The target is an MmcQ-like protein from Micrococcales.

Target sequence: MDSDTLLALCLSYNGTYEDHPFGEDTTVIKVRATPTSASKMFALLWITPNTTRINLKCEPALATQLRRTHPWITPGYHMNKTHWNTLTIRTGEPVDDRLIHDLIEDSYDLVVASLPRRDQRLLSWPPSEENVGK

Starting minibinder sequence: SEAEALALFEAFRNSPDFDQFVDDWDSPEEVAARTPEERARRREEVAREEFDGLMEFFRELAEAQAQ

This is the structural model for those sequences.
């Protein structure tokens, strides 16, 4: 899965947007219920020509298991290693695209579950074209 | 450029938005349990680790461009 596909997938979920607090060289993907609601990060990407690294939130027991069985999944890069994994995806190297898709969705779902209940309800409603098959 | 990214990093780490970035890495229970001194220490820890990550990113980018 290339970096453009990864970004598009991260941005396919309700309430998502990209932010560049460190400039264009890093991408933080956040979720918020409305434009005035508090947001939370669920993905951080570092993209070079040869390698994409994506940090995703993961349940601690699953995170530990994934690291043991997948050499391209490591403890969260620089941050909270209990709750985050780093996926290292090299250009042209085959990886499990279905697993990557599932881990992005899991990170989004974990972060949404930590929001106020009102925000969770707003994010579960299909008020946008993203929820109708975009 | 590296210089522009470092300037943006410094501005961000000194902004209120950085507090939320720090909290986003940790569980709500971990955040709620912190004393003011622990929050300040965690803030500096995250800033240092993010600076190191940014430096590593630029090193890798330079190596890729040299190939």
């Amino acid at each position: 899965m290339d970096s453009d596909t990864l970004l598009a997938l991260c941005l396919s979920y309700n309430g998502t947007y990209e932010d560049h607090p460190f400039g264009e060289d890093t991408t933080v993907i956040k979720v918020r219920a409305t434009p005035t609601s508090a947001s939370k990060m669920f993905a951080l990407l570092w993209i070079t020509p040869n390698t994409t690294r994506i940090n995703l939130k993961c349940e601690p027991a699953l995170a530990t298991q994934l690291r043991r069985t997948h050499p391209w999944i490591t403890p969260g890069y620089h941050m909270n290693k209990t709750h985050w994994n780093t996926l290292t995806i090299r250009t042209g190297e085959p990886v499990d695209d279905r697993l990557i898709h599932d881990l992005i969705e899991d990170s989004y779902d974990l972060v949404v579950a930590s929001l106020p209940r009102r925000d969770q309800r707003l994010l579960s409603w299909p008020p946008s074209e993203e929820n109708v098959g975009k | 450029s590296e210089a522009e990214a470092l300037a943006l990093f410094e501005a961000f780490r000194n902004s209120p938005d950085f507090d939320q970035f720090v909290d986003d890495w940790d569980s709500p229970e971990e955040v709620a349990a912190r004393t003011p001194e622990e929050r300040a220490r965690r803030r500096e820890e995250v800033a240092r680790e993010e600076f190191d990550g940014l430096m590593e990113f630029f090193r890798e980018l330079a190596e890729a461009q040299a190939q």

All structures and binding effects here are computed predictions, not measurements.

## Variant 1

If Trp25Leu were the only change to the starting binder, our first reference, would binding remain the same?

Prediction: No, it is expected to fall sharply. Binder Trp25, in helix 2, rests against target Met41, Leu44, Asn55, Met79 and Trp84. Leucine yields no reliable bound structure, probably because it cannot cover this largely hydrophobic patch.

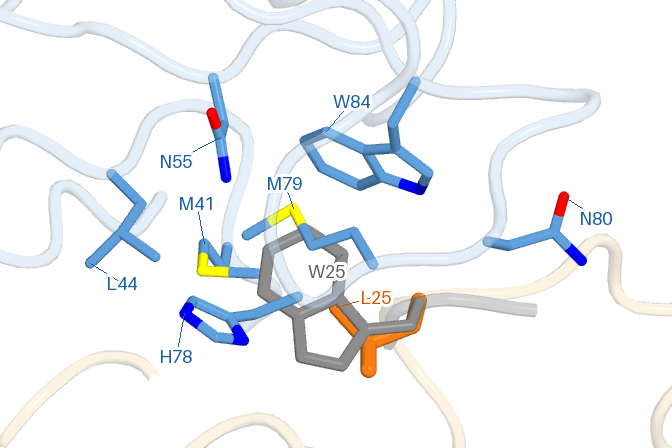
Trp25Leu, with the old side chain gray, the new one orange, and target residues including Met41, Met79 and Trp84 blue. Dashes in these pictures mark polar contacts in a single prediction; the text goes by what most predictions agree on, which may be fewer bonds.

## Variant 2

Does Asp26Ile damage binding to the target?

Prediction: It does; modelled binding suffers badly. The binder's loop residue Asp26 hydrogen-bonds to target Asn80. Isoleucine's side chain cannot do so, which may explain why the variant docks unconvincingly.

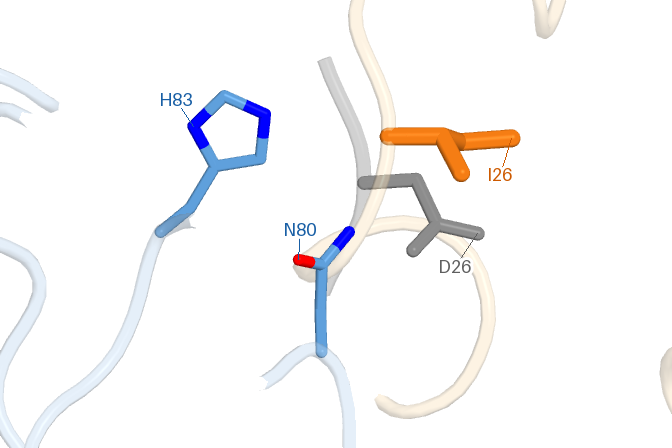
Asp26Ile, overlaid on the reference pose, with target Asn80 and His83.

## Variant 3

Does Glu56Ile leave binding intact?

Prediction: Yes, predicted binding is essentially untouched. Binder Glu56, in helix 4, touches and hydrogen-bonds to target Tyr77. Isoleucine keeps only the packing, suggesting that the bond is dispensable. The reference stays.

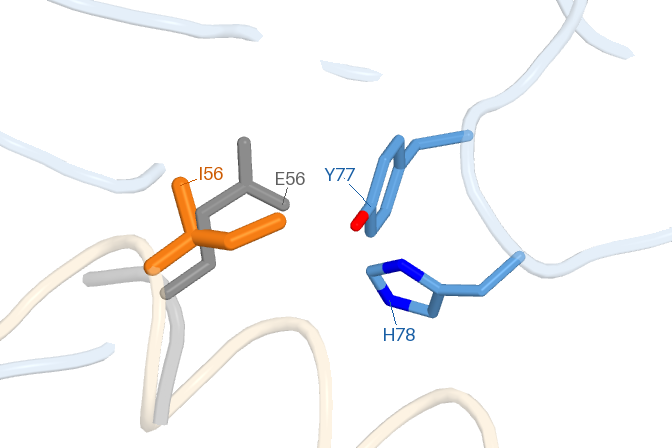
Glu56Ile with target Tyr77 and His78.

## Variant 4

Does Pro28Asp lose or gain affinity relative to the reference?

Prediction: It gains predicted affinity and becomes the reference. Binder Pro28, in helix 3, has no lasting target contact, whereas aspartate forms a salt bridge with target Lys40, the likely source of the gain.

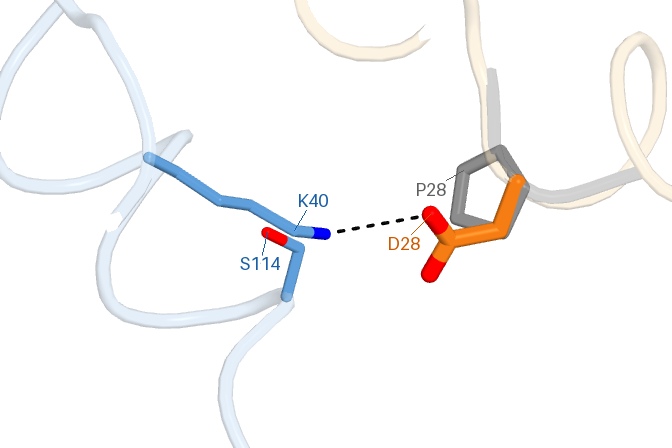
Pro28Asp with target Lys40 and Ser114.

## Variant 5

If Phe12Trp/Phe21Ser/Glu30Asn were the only differences from the reference, would binding remain the same?

Prediction: No, computed binding drops steeply. Binder Phe12 lies against target Pro21 and Phe22, binder Phe21 against target Phe22, Met41 and Leu44, and binder Glu30 hydrogen-bonds to target Asn80. No dependable complex emerges. Losing a hydrophobic ring to serine is a plausible cause, but no change is isolated.

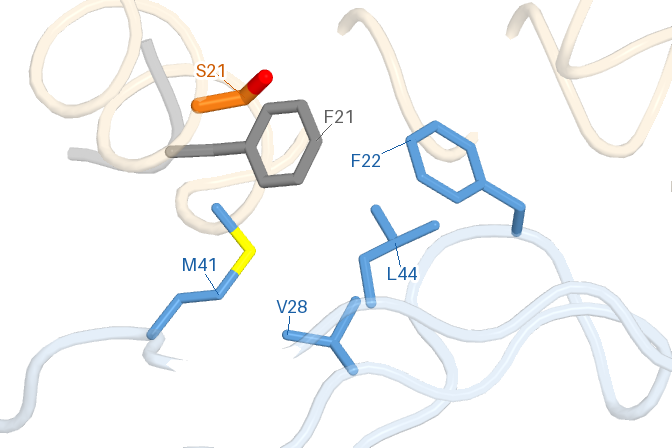
Phe21Ser, overlaid on the reference pose, with target Phe22, Met41 and Leu44.

## Variant 6

Does Phe57His damage binding?

Prediction: It doesn't; predicted binding improves greatly, making this the reference. In binder helix 4, histidine keeps phenylalanine's contacts with target Asp25 and Trp46 but leaves Thr48. A polar ring may better suit the acidic neighbor.

Shifts elsewhere may also contribute. Binder Asp26 gains a backbone hydrogen bond to target Lys57, and binder Glu49 a hydrogen bond to target His78. Binder Trp25 trades target Met41 and Leu44 for Asn80.

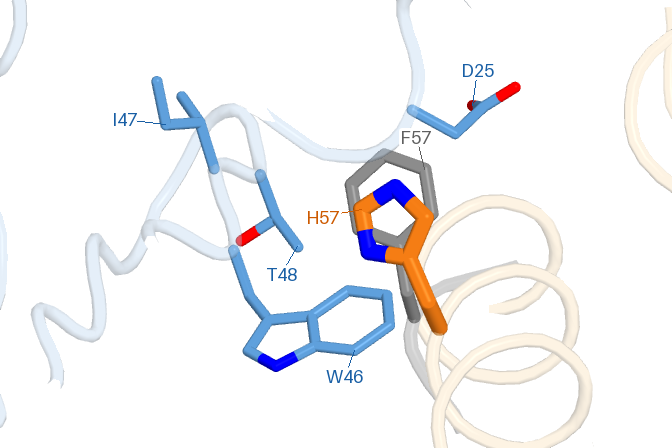
Phe57His with target Asp25, Trp46 and Thr48.

## Variant 7

Does Asp52Leu leave binding intact?

Prediction: No, it impairs modelled binding. Binder Asp52 only grazes target His78, and leucine finds no stable partner, so local contacts explain little. Farther away, binder Asp26 loses its bond to target Lys57.

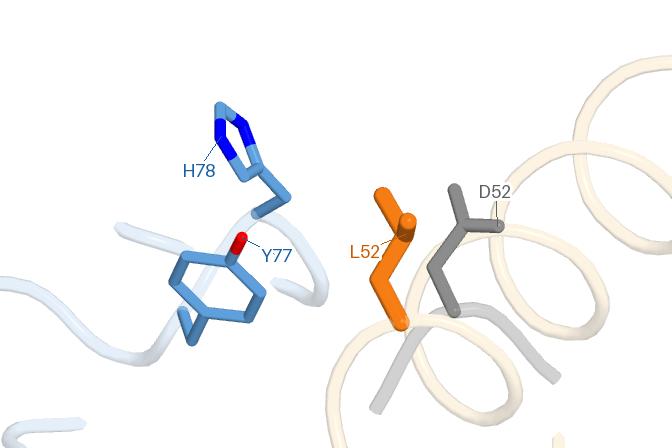
Asp52Leu with target Tyr77 and His78.

## Variant 8

Does Leu61Arg lose or gain affinity?

Prediction: Neither; expected affinity is about the same, and the reference keeps Leu61. Arginine exchanges packing against target Thr48 for a salt bridge with target Asp25, apparently an even trade.

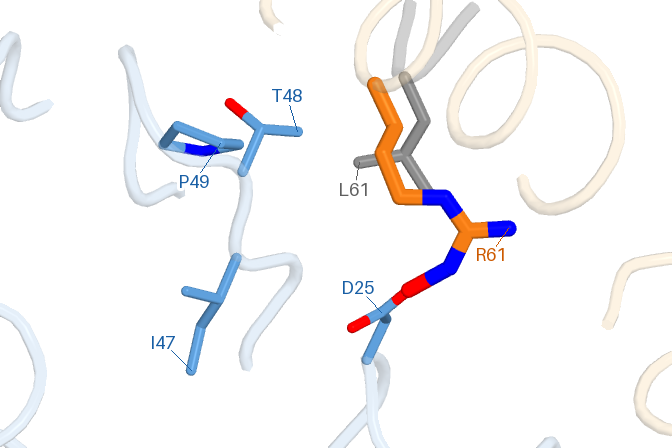
Leu61Arg with target Asp25 and Thr48.

## Variant 9

With Glu60Ala as the only change, would binding remain the same?

Prediction: No, it is predicted to decrease. Binder Glu60 forms a salt bridge with target Arg53, while alanine merely brushes target Thr48. The missing charge pair is the likely cost, though contacts around binder Trp25 also shift.

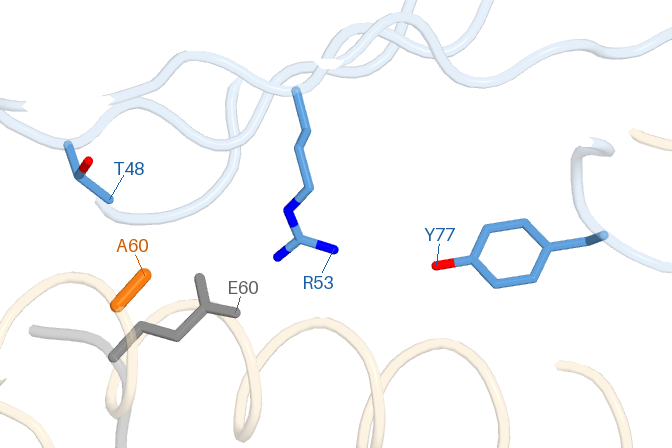
Glu60Ala with target Thr48 and Arg53.

## Variant 10

Does Glu56Asp/Leu61Arg/Ala64Glu damage binding?

Prediction: It doesn't; computed binding improves, and all three changes enter the reference. Binder Asp56 keeps a hydrogen bond to target His78 but drops the one to Tyr77, and binder Arg61 pairs with target Asp25. Where binder Ala64 touched target Pro49, glutamate hydrogen-bonds to target Thr48, Thr51 and the Asn50 backbone. Since Leu61Arg alone is neutral, these new bonds are an appealing explanation, but the gain belongs to the combination.

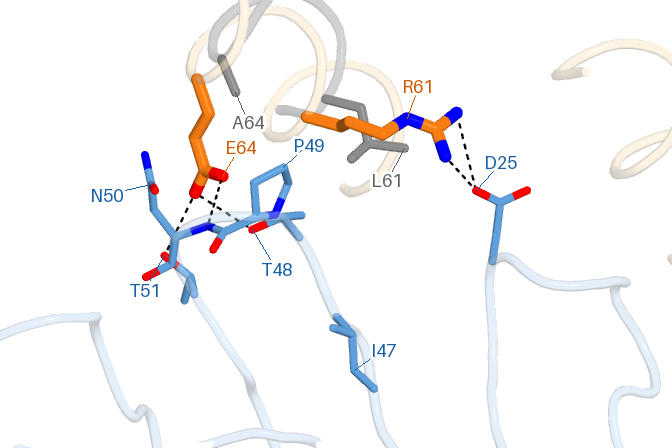
Ala64Glu and Leu61Arg with target Asp25, Thr48, Asn50 and Thr51.

## Variant 11

Does Glu50Gln leave binding intact?

Prediction: Yes, modelled binding holds level, and the reference stays. Both side chains lie against target Phe22, so the charge seems unnecessary. Glutamine adds a hydrogen bond to the backbone of target His78 without evident benefit.

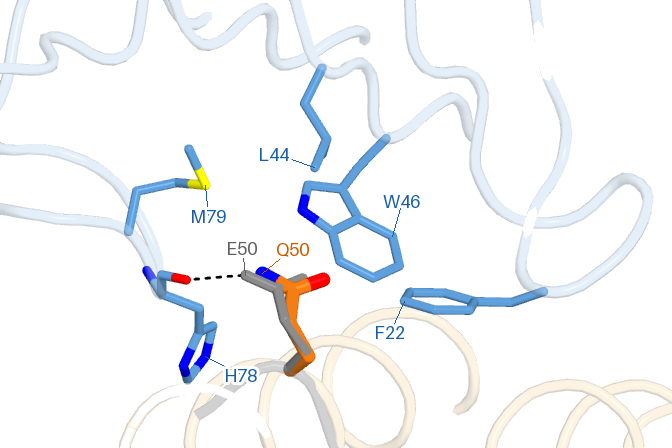
Glu50Gln with target Phe22 and His78.

## Variant 12

Does Glu49Asp lose or gain affinity?

Prediction: It loses predicted affinity. Aspartate retains glutamate's packing and hydrogen bonds with target His78, so direct contacts do not explain the loss. The shorter side chain may shift the binder, whose Trp25 loses contact with target Asn80.

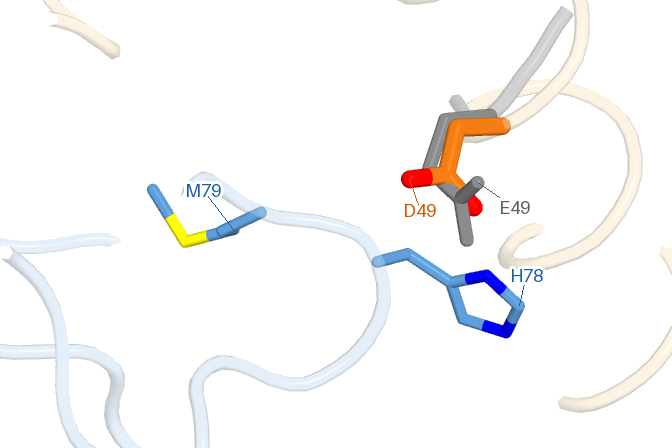
Glu49Asp with target His78 and Met79.

## Variant 13

If the reference carried Phe21Tyr/Glu50Leu/Glu64Ala, would binding remain the same?

Prediction: No, it is expected to decrease. Binder Tyr21 keeps target Met41 but loses Leu44, and binder Leu50 reaches target Trp46 as well as Phe22. Binder Ala64 touches target Pro49 and Asn50 without glutamate's hydrogen bonds. Any of these changes could contribute.

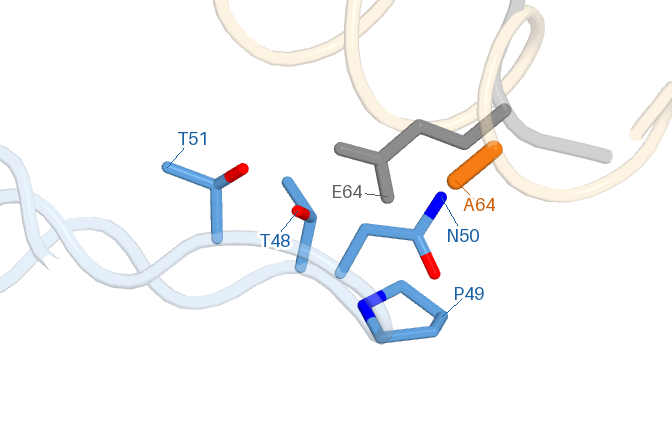
Glu64Ala with target Thr48, Pro49, Asn50 and Thr51.

## Variant 14

Does Asp24Ile damage binding?

Prediction: It does; predicted binding suffers severely. Binder Asp24, in helix 2, nestles against target Lys40 and Met41, hydrogen-bonding to the latter's backbone and, through its own backbone, to target Lys57. With isoleucine, the binder cannot be placed reliably. A branched, nonpolar side chain presumably fits this polar arrangement poorly.

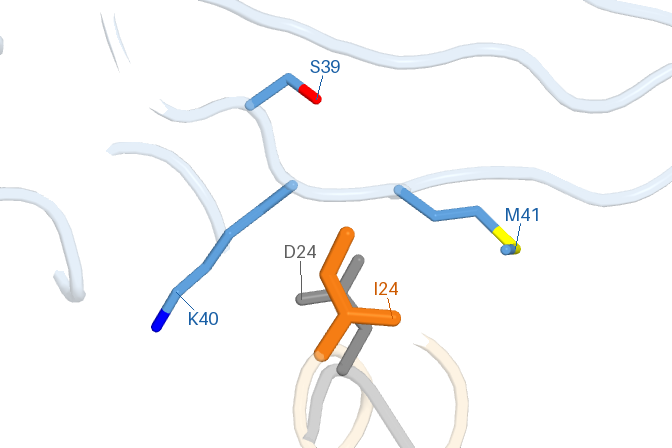
Asp24Ile with target Ser39, Lys40 and Met41.

## Variant 15

Does Phe12Tyr leave binding intact?

Prediction: Yes, computed binding is essentially unchanged. Either ring, in binder helix 1, sits against target Pro21 and Phe22, so the added hydroxyl appears tolerated. The reference keeps phenylalanine.

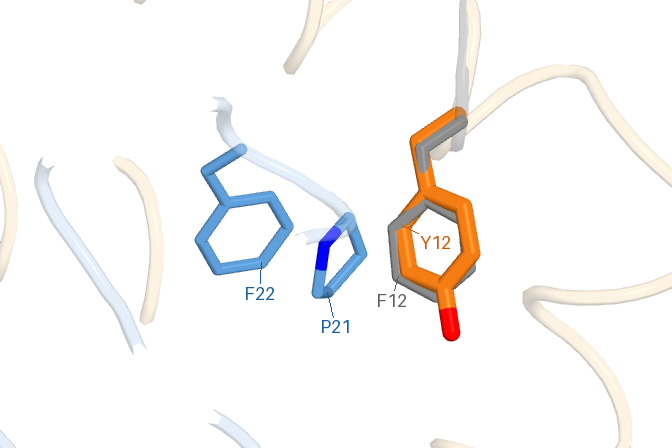
Phe12Tyr with target Pro21 and Phe22.

## Variant 16

Does Phe9Leu lose or gain affinity?

Prediction: Neither gain nor loss is expected, and the reference stays. Leucine preserves this helix 1 contact with target Phe22, suggesting that a hydrophobic side chain serves without being aromatic.

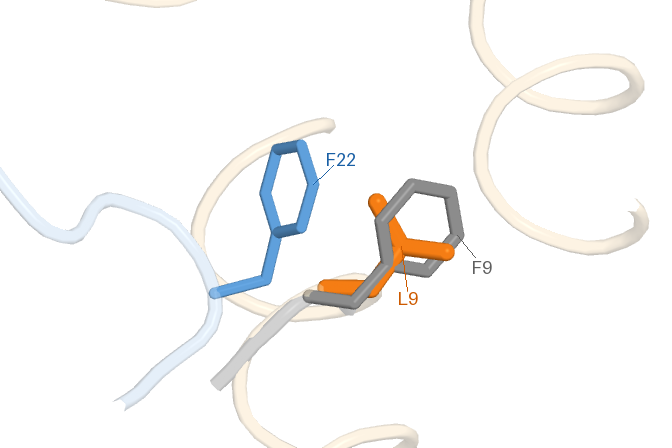
Phe9Leu with target Phe22.

## Variant 17

With Asp56Asn/Glu64Met/Gln67Met as the only differences, would binding remain the same?

Prediction: No, modelled binding falls sharply. Binder Asn56 loses the hydrogen bond to target His78. Binder Met64 still touches target Asn50 but forfeits glutamate's hydrogen bonds, and binder Met67 loses a faint contact with that same residue. The lost bonds probably matter, though their shares cannot be separated.

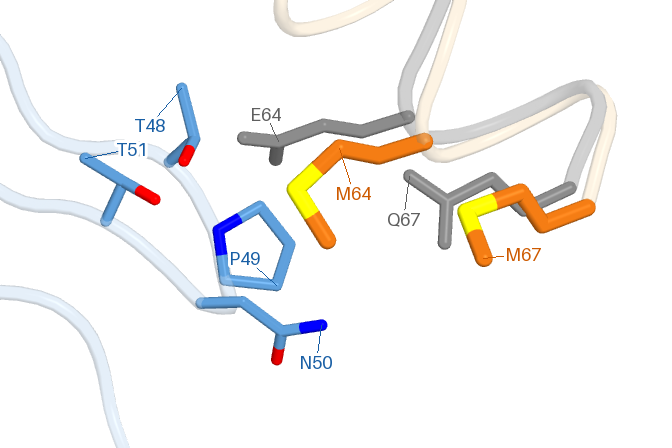
Glu64Met and Gln67Met with target Thr48, Asn50 and Thr51.

## Variant 18

Does Glu50Arg damage binding?

Prediction: It does; predicted binding suffers. Arginine keeps the contact with target Phe22 and adds target Trp46, so lost packing is no explanation. Because glutamine is tolerated, arginine's bulk or positive charge may be responsible.

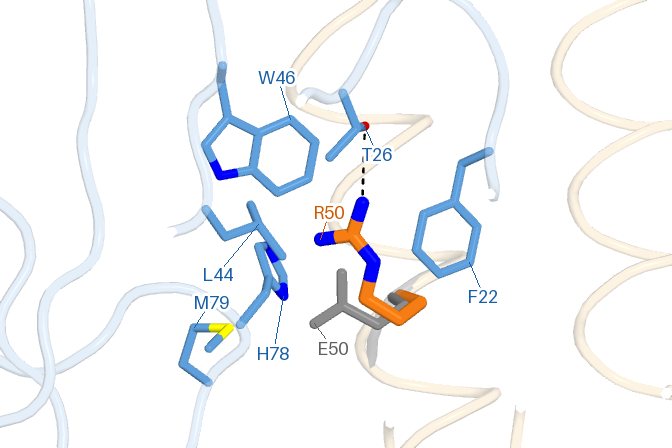
Glu50Arg with target Phe22, Trp46 and His78.

## Variant 19

Does Glu64Lys leave binding intact?

Prediction: No, it greatly impairs computed binding. Lysine only skims target Asn50 and Thr51, and glutamate's hydrogen bonds to these residues and target Thr48 disappear. This single change suggests that the target's hydroxyl and backbone groups here prefer an acceptor to a positively charged donor.

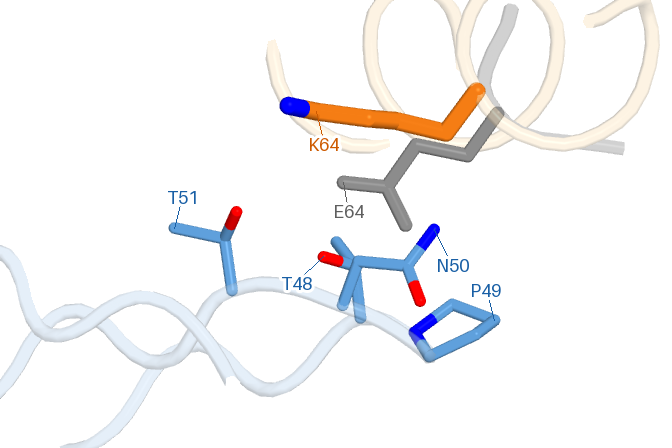
Glu64Lys with target Thr48, Asn50 and Thr51.

## What the predictions favor

The best design is variant 10, carrying Pro28Asp/Glu56Asp/Phe57His/Leu61Arg/Ala64Glu. It is predicted to bind far better than the start, with a confidently modelled interface.

Final sequence: SEAEALALFEAFRNSPDFDQFVDDWDSDEEVAARTPEERARRREEVAREEFDGLMDHFRERAEEQAQ

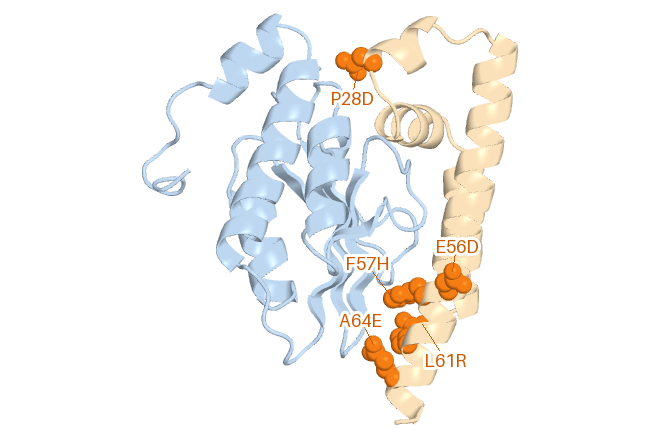
The final complex, with the target pale blue, the binder pale orange and side chains that differ from the start as orange spheres.

The predictions favor a large aromatic at binder position 25, beside target His78, Met79 and Asn80, flanked by hydrogen-bonding aspartates at 24 and 26. Hydrophobic binder residues 8, 9, 12 and 21 cover target Pro21, Phe22, Met41 and Leu44, with leucine tolerated at 9 and tyrosine at 12.

Around this core, they favor matched polar partners: binder Asp28 for target Lys40, binder Glu49 for target His78, and binder His57 for target Asp25 and Trp46. Farther along helix 4, binder Glu60 pairs with target Arg53 and Arg90, and binder Glu64 hydrogen-bonds to target Thr48, Asn50 and Thr51. An added salt bridge or hydrogen bond does not always help, as the single changes Leu61Arg and Glu50Gln show.

In the binder, the predictions argue most strongly against leucine at 25, isoleucine at 24 or 26, and lysine at 64. They also disfavor shortening Glu49, removing the acid at 52 or 60, and placing arginine at 50.